# Reading a Two-Helix Binder Against an ABM Domain-Containing Protein

The target is the ABM domain-containing protein from a Halieaceae bacterium.

Target sequence: MKFSVRRLFSLNCLLLSLHVSAEPPIDNAVMVLFEADIAEGALSEVQALMTRMVAFNEPDEPETLVYRAFISEDGKRITFMETYSDAAAMLFHDERFTQHFADDLFRLTANHRLATYGAVSEQYKAFAAASGFTVEYNDLVSGFSR

Starting binder sequence: NKEDKLKRDIAILEVLLATLEEDMEEFEELAEKAEEGDEEAAEKAAKTLRHISNQLTMIKERMESIIKEMEKQ

A model of the two together, with the target as the first chain:
Amino acid sequence: MKFSVRRLFSLNCLLLSLHVSAEPPIDNAVMVLFEADIAEGALSEVQALMTRMVAFNEPDEPETLVYRAFISEDGKRITFMETYSDAAAMLFHDERFTQHFADDLFRLTANHRLATYGAVSEQYKAFAAASGFTVEYNDLVSGFSR
Amino acid sequence: NKEDKLKRDIAILEVLLATLEEDMEEFEELAEKAEEGDEEAAEKAAKTLRHISNQLTMIKERMESIIKEMEKQ
């Protein structure tokens, strides 16, 4: 890899001129569904953990476009519904999740399901495999959003 | 156990480092095109630079976690 001070300086000036206009293409978005059973007696602790996860992610994950945590009416399952601007945004989130919350969440839950919808990257797949995640990958056929 | 966790942490770190290397190579290619006036490349370079920044943060935090685990032993 060749990295020069002149290129870094020129690109910094260019990046400053572009920062106000960039929006991610909608076709790069990745949606995620995570579901799990709540372990016996863990409902209150899981609710508190989910609340902390949302509060932790919101200020520092600008490319996590949607992050919503749900508990079923019978109090036995959790669901996270997530949307990332692209696969790199999803990777950034999942690394932070593994660093800060995964041990506690997986201790308190069982029968996990993780599914992605959209274009993921080979880097994400490698990360998921290394992390021990079993992921259902789903490719986009067609769609729109408003 | 602690040995299995360390092996997993190292495997994850290797993935993060490989991702960073790929992003830096892509950034260099895009930056050259952007310096030549390619506006699409400039937008992609900005996005790739944000990915690199995120990768460095992830690598730093993962390394700190690994060091902390080793100090418990």
């Amino acid at each position: 890899m060749k990295f020069s001070v002149r290129r870094l300086f020129s690109l910094n000036c260019l990046l400053l001129s572009l920062h106000v206009s960039a929006e991610p293409p909608i076709d790069n978005a990745v949606m995620v569904l995570f579901e799990a059973d709540i372990a016996e007696g863990a409902l209150s602790e899981v609710q508190a953990l989910m609340t902390r996860m949302v509060a932790f992610n919101e200020p520092d994950e600008p490319e996590t476009l949607v992050y919503r945590a749900f508990i079923s009416e019978d109090g036995k399952r959790i669901t996270f519904m997530e949307t990332y601007s692209d696969a790199a945004a999803m990777l950034f989130h999942d690394e932070r999740f593994t660093q800060h919350f995964a041990d506690d969440l997986f201790r308190l839950t069982a029968n996990h399901r993780l599914a992605t919808y959209g274009a993921v990257s080979e880097q994400y797949k490698a990360f998921a495999a290394a992390s021990g995640f079993t992921v259902e990958y789903n490719d986009l056929v067609s769609g729109f959003s408003r | 156990n602690k040995e299995d966790k360390l092996k997993r942490d190292i495997a994850i770190l290797e993935v993060l480092l490989a991702t960073l290397e790929e992003d830096m190579e892509e950034f260099e290619e895009l930056a050259e095109k952007a310096e030549e006036g390619d506006e699409e490349a400039a937008e992609k370079a900005a996005k790739t630079l944000r990915h690199i920044s995120n990768q460095l943060t992830m690598i730093k935090e993962r390394m700190e976690s690994i060091i902390k685990e080793m100090e418990k032993q």

Every structure and every binding outcome below is computed, not measured, so read each effect as a prediction.

## The first helix and the target's Ala126 to Ser131

Under the Val15Tyr + Glu43Met variant, interaction with the target is predicted to be strongly disfavoured. The template, meaning the best design so far, stays as it was. In it, Val15 on the binder's first helix rests against target Ala126 and Phe127, while Glu43 on the second helix has no steady partner. The variant's modelled pose is too uncertain to read new contacts from. A bulky Tyr may fit poorly where a small nonpolar side chain sat, but the substitutions were made together, so neither can be blamed alone.

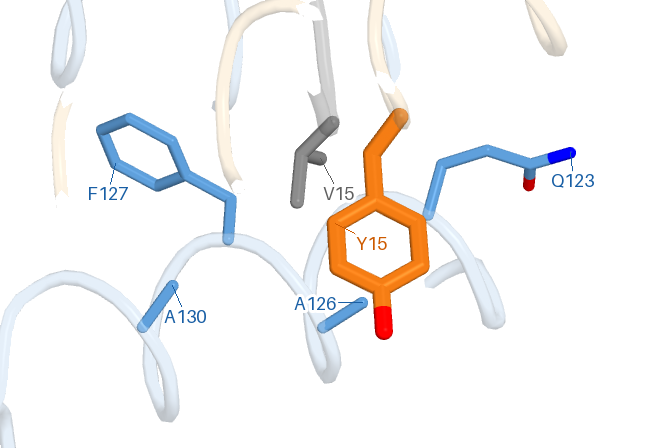
Val15Tyr on the binder, with the old side chain in gray, the new one in orange, and target residues Gln123, Ala126, Phe127 and Ala130 in blue. Here and below, any dashes link polar atoms that lie close in one sampled model; the discussion ignores those that don't recur across predictions.

Arg8Gln leaves the binder's predicted hold on the target tighter than the template's, and it is carried forward. Residue 8 lies near the start of the first helix. Arg8 only packed against target Ser131; Gln8 keeps that packing and adds side-chain hydrogen bonds to the backbone of Ala130 and Ser131. Elsewhere, binder Glu35 gains a salt bridge with target Arg7. A neutral, polar side chain probably suits this stretch of exposed backbone.

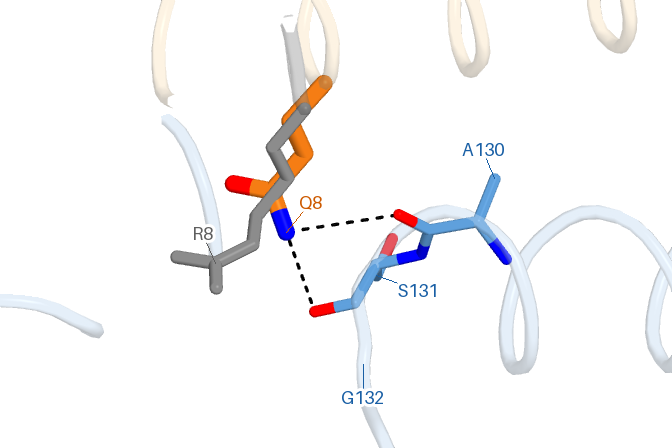
Arg8Gln on the binder, beside target residues Ala130, Ser131 and Gly132.

For the Ala18Lys variant, predicted affinity goes down, and the template is kept. Position 18 is on the first helix but has no steady target contact, either as Ala or as Lys. The recorded change is elsewhere: the salt bridge between binder Glu35 and target Arg7 disappears. That loss may contribute, but the contacts at position 18 itself do not explain the result.

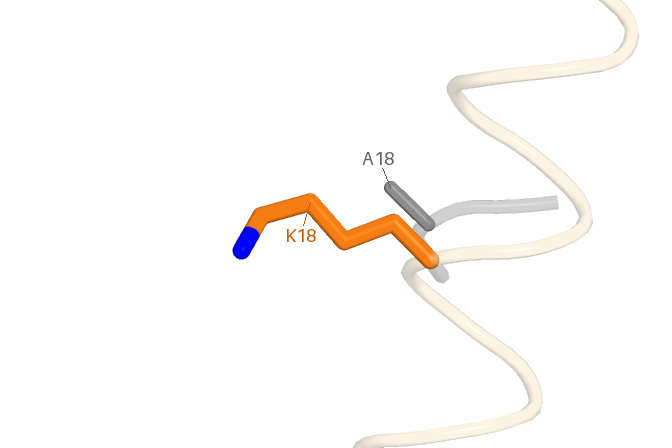
Ala18Lys on the binder, where no target residue is close enough to be drawn.

## The second helix, from Glu63 and Asp86 to Gln99

Predicted binding affinity following His51Asp turns out higher, so Asp51 joins Gln8 in the template. On the second helix, His51 hydrogen-bonded to target Asp86 and packed against Ala88. Asp51 gives up both and places a negative charge near the acidic Glu63 and Asp86. Several contacts elsewhere go too, including the salt bridge between binder Arg50 and target Glu63. By simple charge reasoning this should hurt, so the contacts do not explain the gain.

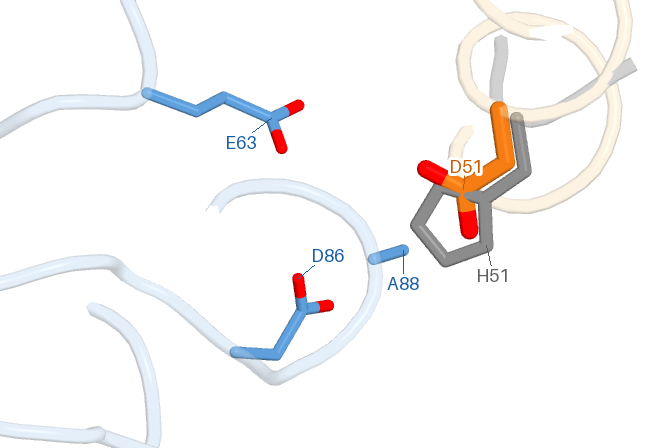
His51Asp on the binder, beside target residues Glu63, Asp86 and Ala88.

With Arg62Leu, target binding is predicted to be diminished, and the template is unchanged. Arg62, toward the end of the second helix, forms a salt bridge with target Glu95, hydrogen-bonds to Thr98 and packs on Gln99. Leu62 makes only slight contact with Glu95 and Gln99. Losing the charged and polar interactions may contribute, since a nonpolar side chain cannot replace them.

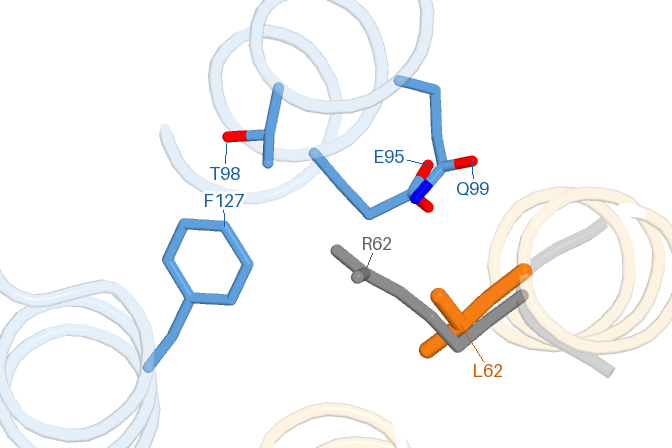
Arg62Leu on the binder, beside target residues Glu95, Thr98, Gln99 and Phe127.

The Ser65Gln variant probably binds the target about as well as the template, by prediction, and is not carried forward. Ser65 sits one turn beyond Arg62 and hydrogen-bonds to target Gln99. The longer Gln65 loses that bond and merely grazes the same residue. Meanwhile binder Glu28 regains a salt bridge with target Arg7, which may offset the loss.

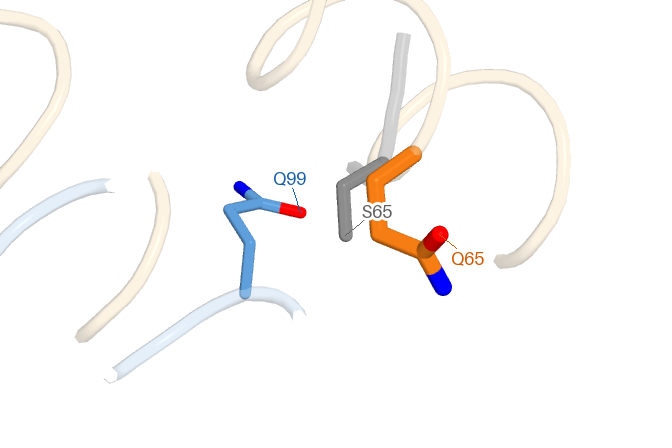
Ser65Gln on the binder, beside target residue Gln99.

Under the Arg62Asn variant, interaction with the target is predicted to be essentially unaffected; the template keeps Arg62. Asn62 is too short to preserve the salt bridge with target Glu95 or the hydrogen bond to Thr98, and it touches Glu95 and Gln99 only lightly. Leu62 showed the same losses with a worse outcome, so those missing contacts cannot be the whole story at this position.

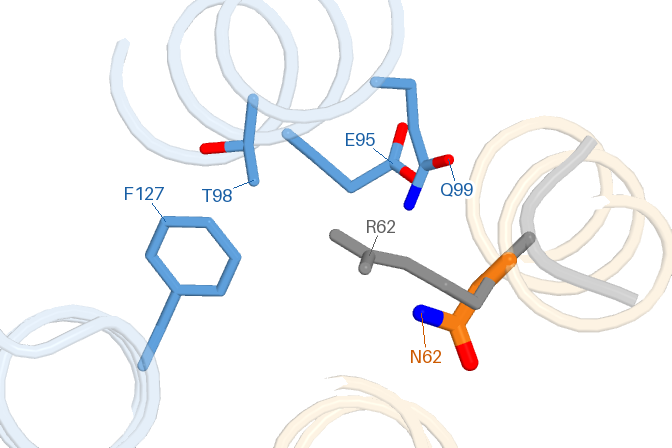
Arg62Asn on the binder, beside target residues Glu95, Thr98, Gln99 and Phe127.

Asn54Glu leaves the binder's modelled hold on the target far looser, and the template stands. Asn54, in the middle of the second helix, packs against target Phe92. With Glu there, the model no longer settles on a pose that can be trusted, so new contacts cannot be described. A likely reason is that a negative charge is a poor partner for an aromatic, nonpolar side chain.

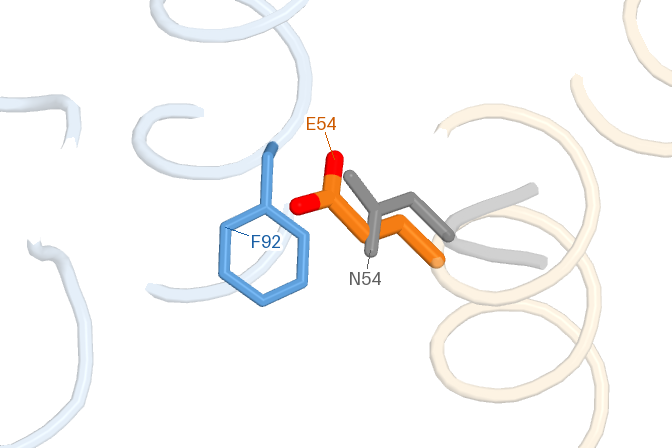
Asn54Glu on the binder, beside target residue Phe92.

## Across both helices: Leu11, Asp86 and Glu95

For the Ala31Glu + Arg62Asn variant, predicted affinity goes down, and neither substitution is kept. Ala31, on the first helix, packs on target Leu11; Glu31 trades that for a hydrogen bond to Ser10. Asn62 again loses the firm contacts of Arg62. Because Arg62Asn alone is predicted to be about neutral, suspicion falls on Ala31Glu, perhaps because a charged side chain replaces a small nonpolar one beside Leu11.

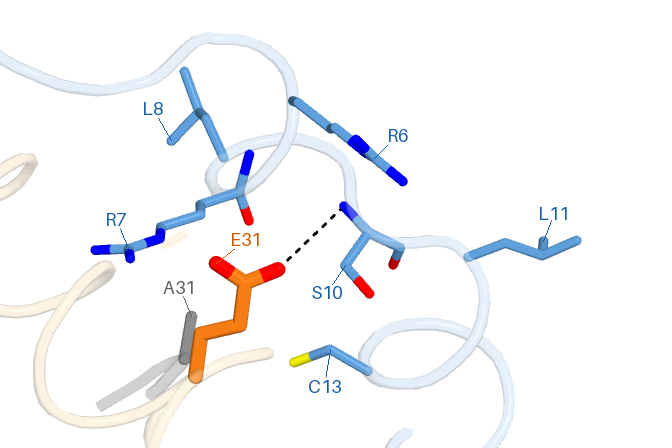
Ala31Glu on the binder, beside target residues Arg6, Arg7, Leu8, Ser10, Leu11 and Cys13.

Predicted binding affinity following Lys47Val turns out lower, so Lys47 remains in the template. Near the start of the second helix, Lys47 makes a salt bridge with target Asp86, whereas Val47 hardly meets that residue. Binder Arg50 regains its salt bridge with target Glu63, yet the prediction still falls. The likely cost is the loss of a positive charge beside an acidic patch.

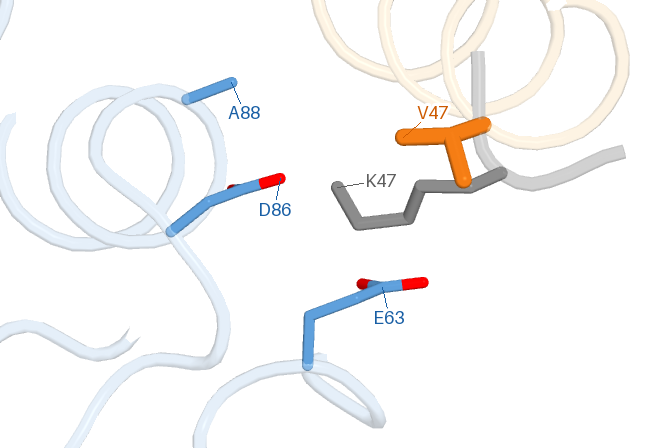
Lys47Val on the binder, beside target residues Glu63, Asp86 and Ala88.

With Arg62Lys, target binding is predicted to be diminished, and the template retains Arg62. Although Lys is also positively charged, Lys62 forms neither the salt bridge with target Glu95 nor the hydrogen bond to Thr98, leaving only light contact with Glu95 and Gln99. Keeping the charge, it seems, is not enough to replace Arg here.

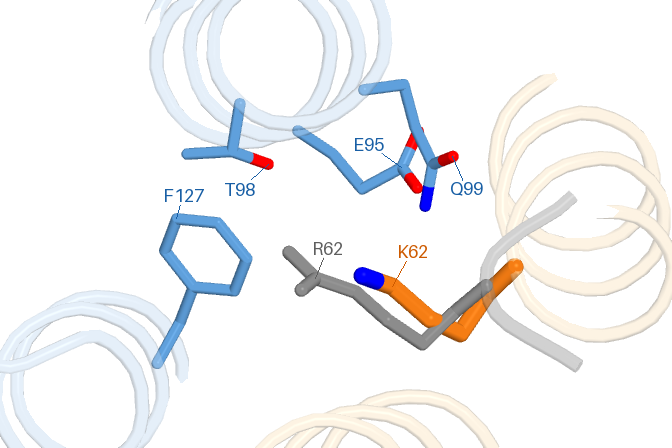
Arg62Lys on the binder, beside target residues Glu95, Thr98, Gln99 and Phe127.

The Lys47Arg variant probably binds the target about equally well, by prediction, and the template does not change. Arg47 leaves target Asp86 and packs against Pro24 instead, while binder Arg50 again pairs with target Glu63. Unlike Val47, Arg47 retains a positive charge near the acidic residues, which may be why this substitution is tolerated.

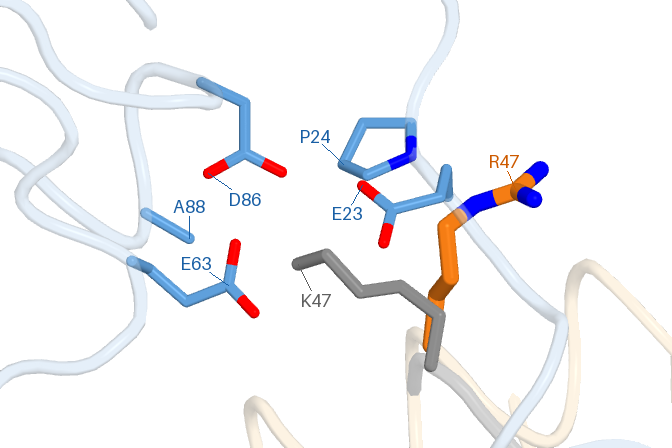
Lys47Arg on the binder, beside target residues Glu23, Pro24, Glu63, Asp86 and Ala88.

Under the Arg50Leu + Glu61Tyr variant, interaction with the target is predicted to be disfavoured; both original residues stay. On the second helix, Arg50 has a slight contact with target Glu63, and Leu50 has none that is steady. Glu61 lies lightly against Arg96, Gln99 and His100, while Tyr61 packs on Gln99. Removing a positive charge near Glu63 could matter, but the pair was never separated.

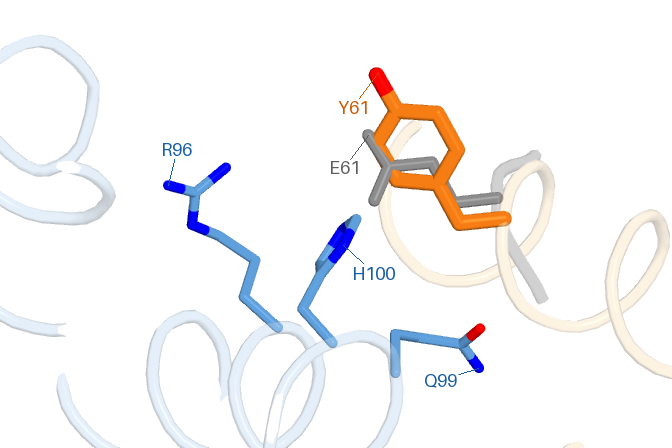
Glu61Tyr on the binder, beside target residues Arg96, Gln99 and His100.

## The first helix near Phe3 and Arg7, and the outer positions

Met24Trp leaves the modelled hold of the binder on the target looser than the template's, so Met24 is kept. Met24, midway along the first helix, packs on target Phe3. Trp24 packs on Phe3, Val5 and Phe9, and neighbouring binder residues also gather on Phe3. Yet the whole pose shifts. The larger aromatic side chain may win local contact only by disturbing the fit elsewhere.

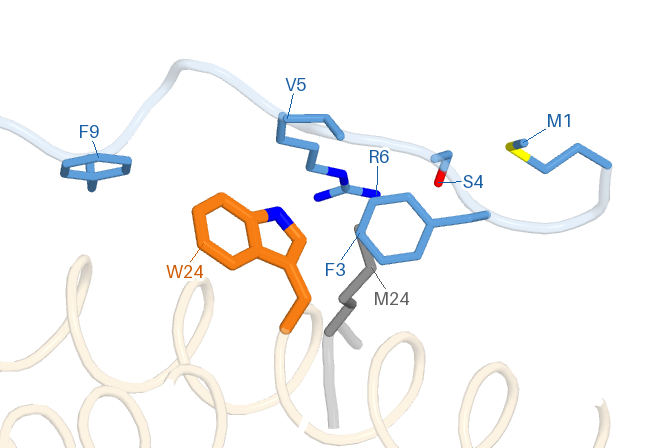
Met24Trp on the binder, beside target residues Met1, Phe3, Ser4, Val5, Arg6 and Phe9.

For the Glu35Thr + Arg62Ile variant, predicted affinity stays about level, and the template is retained. Glu35 on the first helix pairs with target Arg7 and hydrogen-bonds to Ser10; Thr35 keeps only packing on Ser10. Ile62 loses the firm contacts of Arg62. The pose shifts, and binder Glu61 gains a hydrogen bond to target His100 while sitting near the like-charged Glu95. These changes may balance, but their separate effects are unknown.

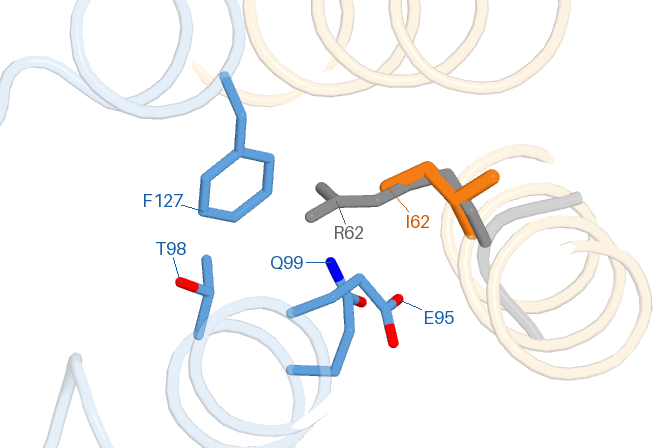
Arg62Ile on the binder, beside target residues Glu95, Thr98, Gln99 and Phe127.

Predicted binding affinity following Leu13Tyr + Ser65Thr turns out higher, and both substitutions enter the template. Position 13 on the first helix has no steady target contact before or after. At position 65, Thr preserves the hydrogen bond that Ser made to target Gln99. The contacts therefore do not explain the improvement, and it cannot be assigned to either substitution.

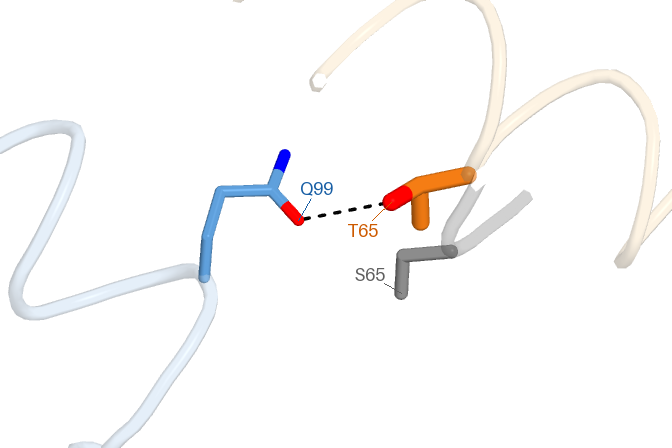
Ser65Thr on the binder, beside target residue Gln99.

With Glu36Lys, target binding is predicted to be preserved, at about the template's level, so Glu36 stays. This position on the first helix has no steady target contact with either side chain. Even a reversal of charge may matter little where nothing on the target is engaged.

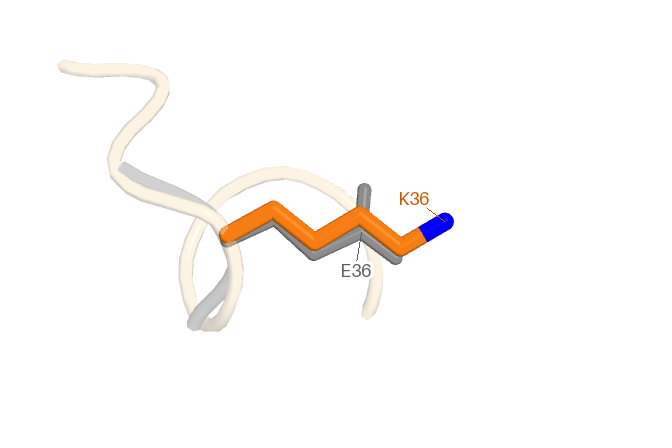
Glu36Lys, with the old binder laid onto the new pose and no target residue close enough to be drawn.

The Ala11Gln variant probably binds the target about equally well, by prediction, and is not carried forward. Near the start of the first helix, Ala11 lightly brushes target Ala130, and Gln11 does the same. The longer polar side chain finds no firm new partner, which fits the flat result.

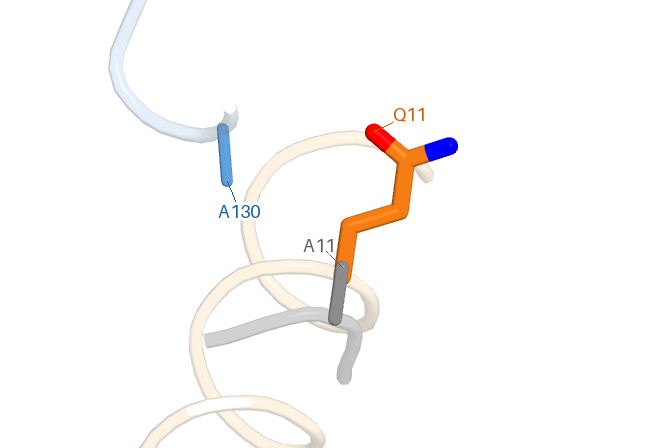
Ala11Gln on the binder, beside target residue Ala130.

## The finished binder

The best design overall carries Arg8Gln, Leu13Tyr, His51Asp and Ser65Thr. Its binding is predicted to be far better than that of the starting design, and its modelled interface is confident.

Final binder sequence: NKEDKLKQDIAIYEVLLATLEEDMEEFEELAEKAEEGDEEAAEKAAKTLRDISNQLTMIKERMETIIKEMEKQ

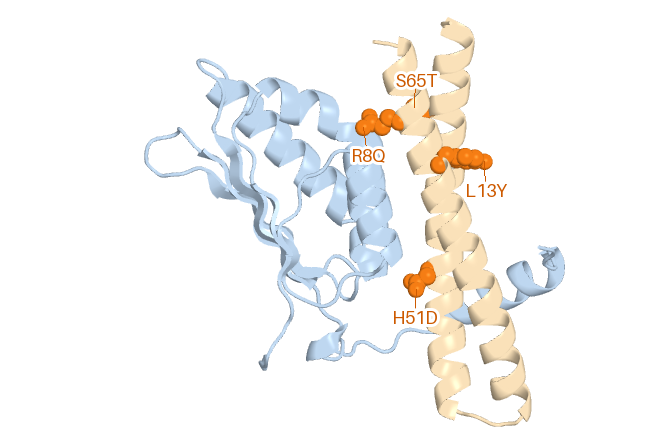
The whole final complex, with the target in pale blue, the binder in pale orange, and the side chains that differ from the start as orange spheres.

## What this target wants from a binder

The predictions favor a first helix that lays nonpolar side chains along the target: Ile12 and Val15 against Ala126, Phe127 and their neighbours, and Phe27 against Leu11. Polar residues fit between them. Gln8 reaches the backbone of Ala130 and Ser131, and Glu22 hydrogen-bonds to Gln123. Tyr at 15 is a risk, though it was tried only alongside another change. Trp at 24 is disfavoured, as is, more tentatively, Glu at 31.

On the second helix, position 47 should stay positive beside the acidic Glu63 and Asp86: Arg is tolerated, Val is not. Arg50 pairs with Glu63, but its own importance was not isolated. Asp51 is favored despite its nearby like charges, a reminder that a contact list can miss what matters. Asn54 and Met58 meet Phe92, and a negative charge at 54 is best avoided.

Arg62 is the safest choice near Glu95, Thr98 and Gln99. No replacement improved on it, though Asn came out about even, so its contacts look useful rather than essential. At 65, a small polar side chain can hydrogen-bond to Gln99; Thr belongs to the best design, but its share of the gain is unknown. Away from the interface, effects are harder to foresee: Lys at 18 is disfavoured, while Lys at 36 changes little.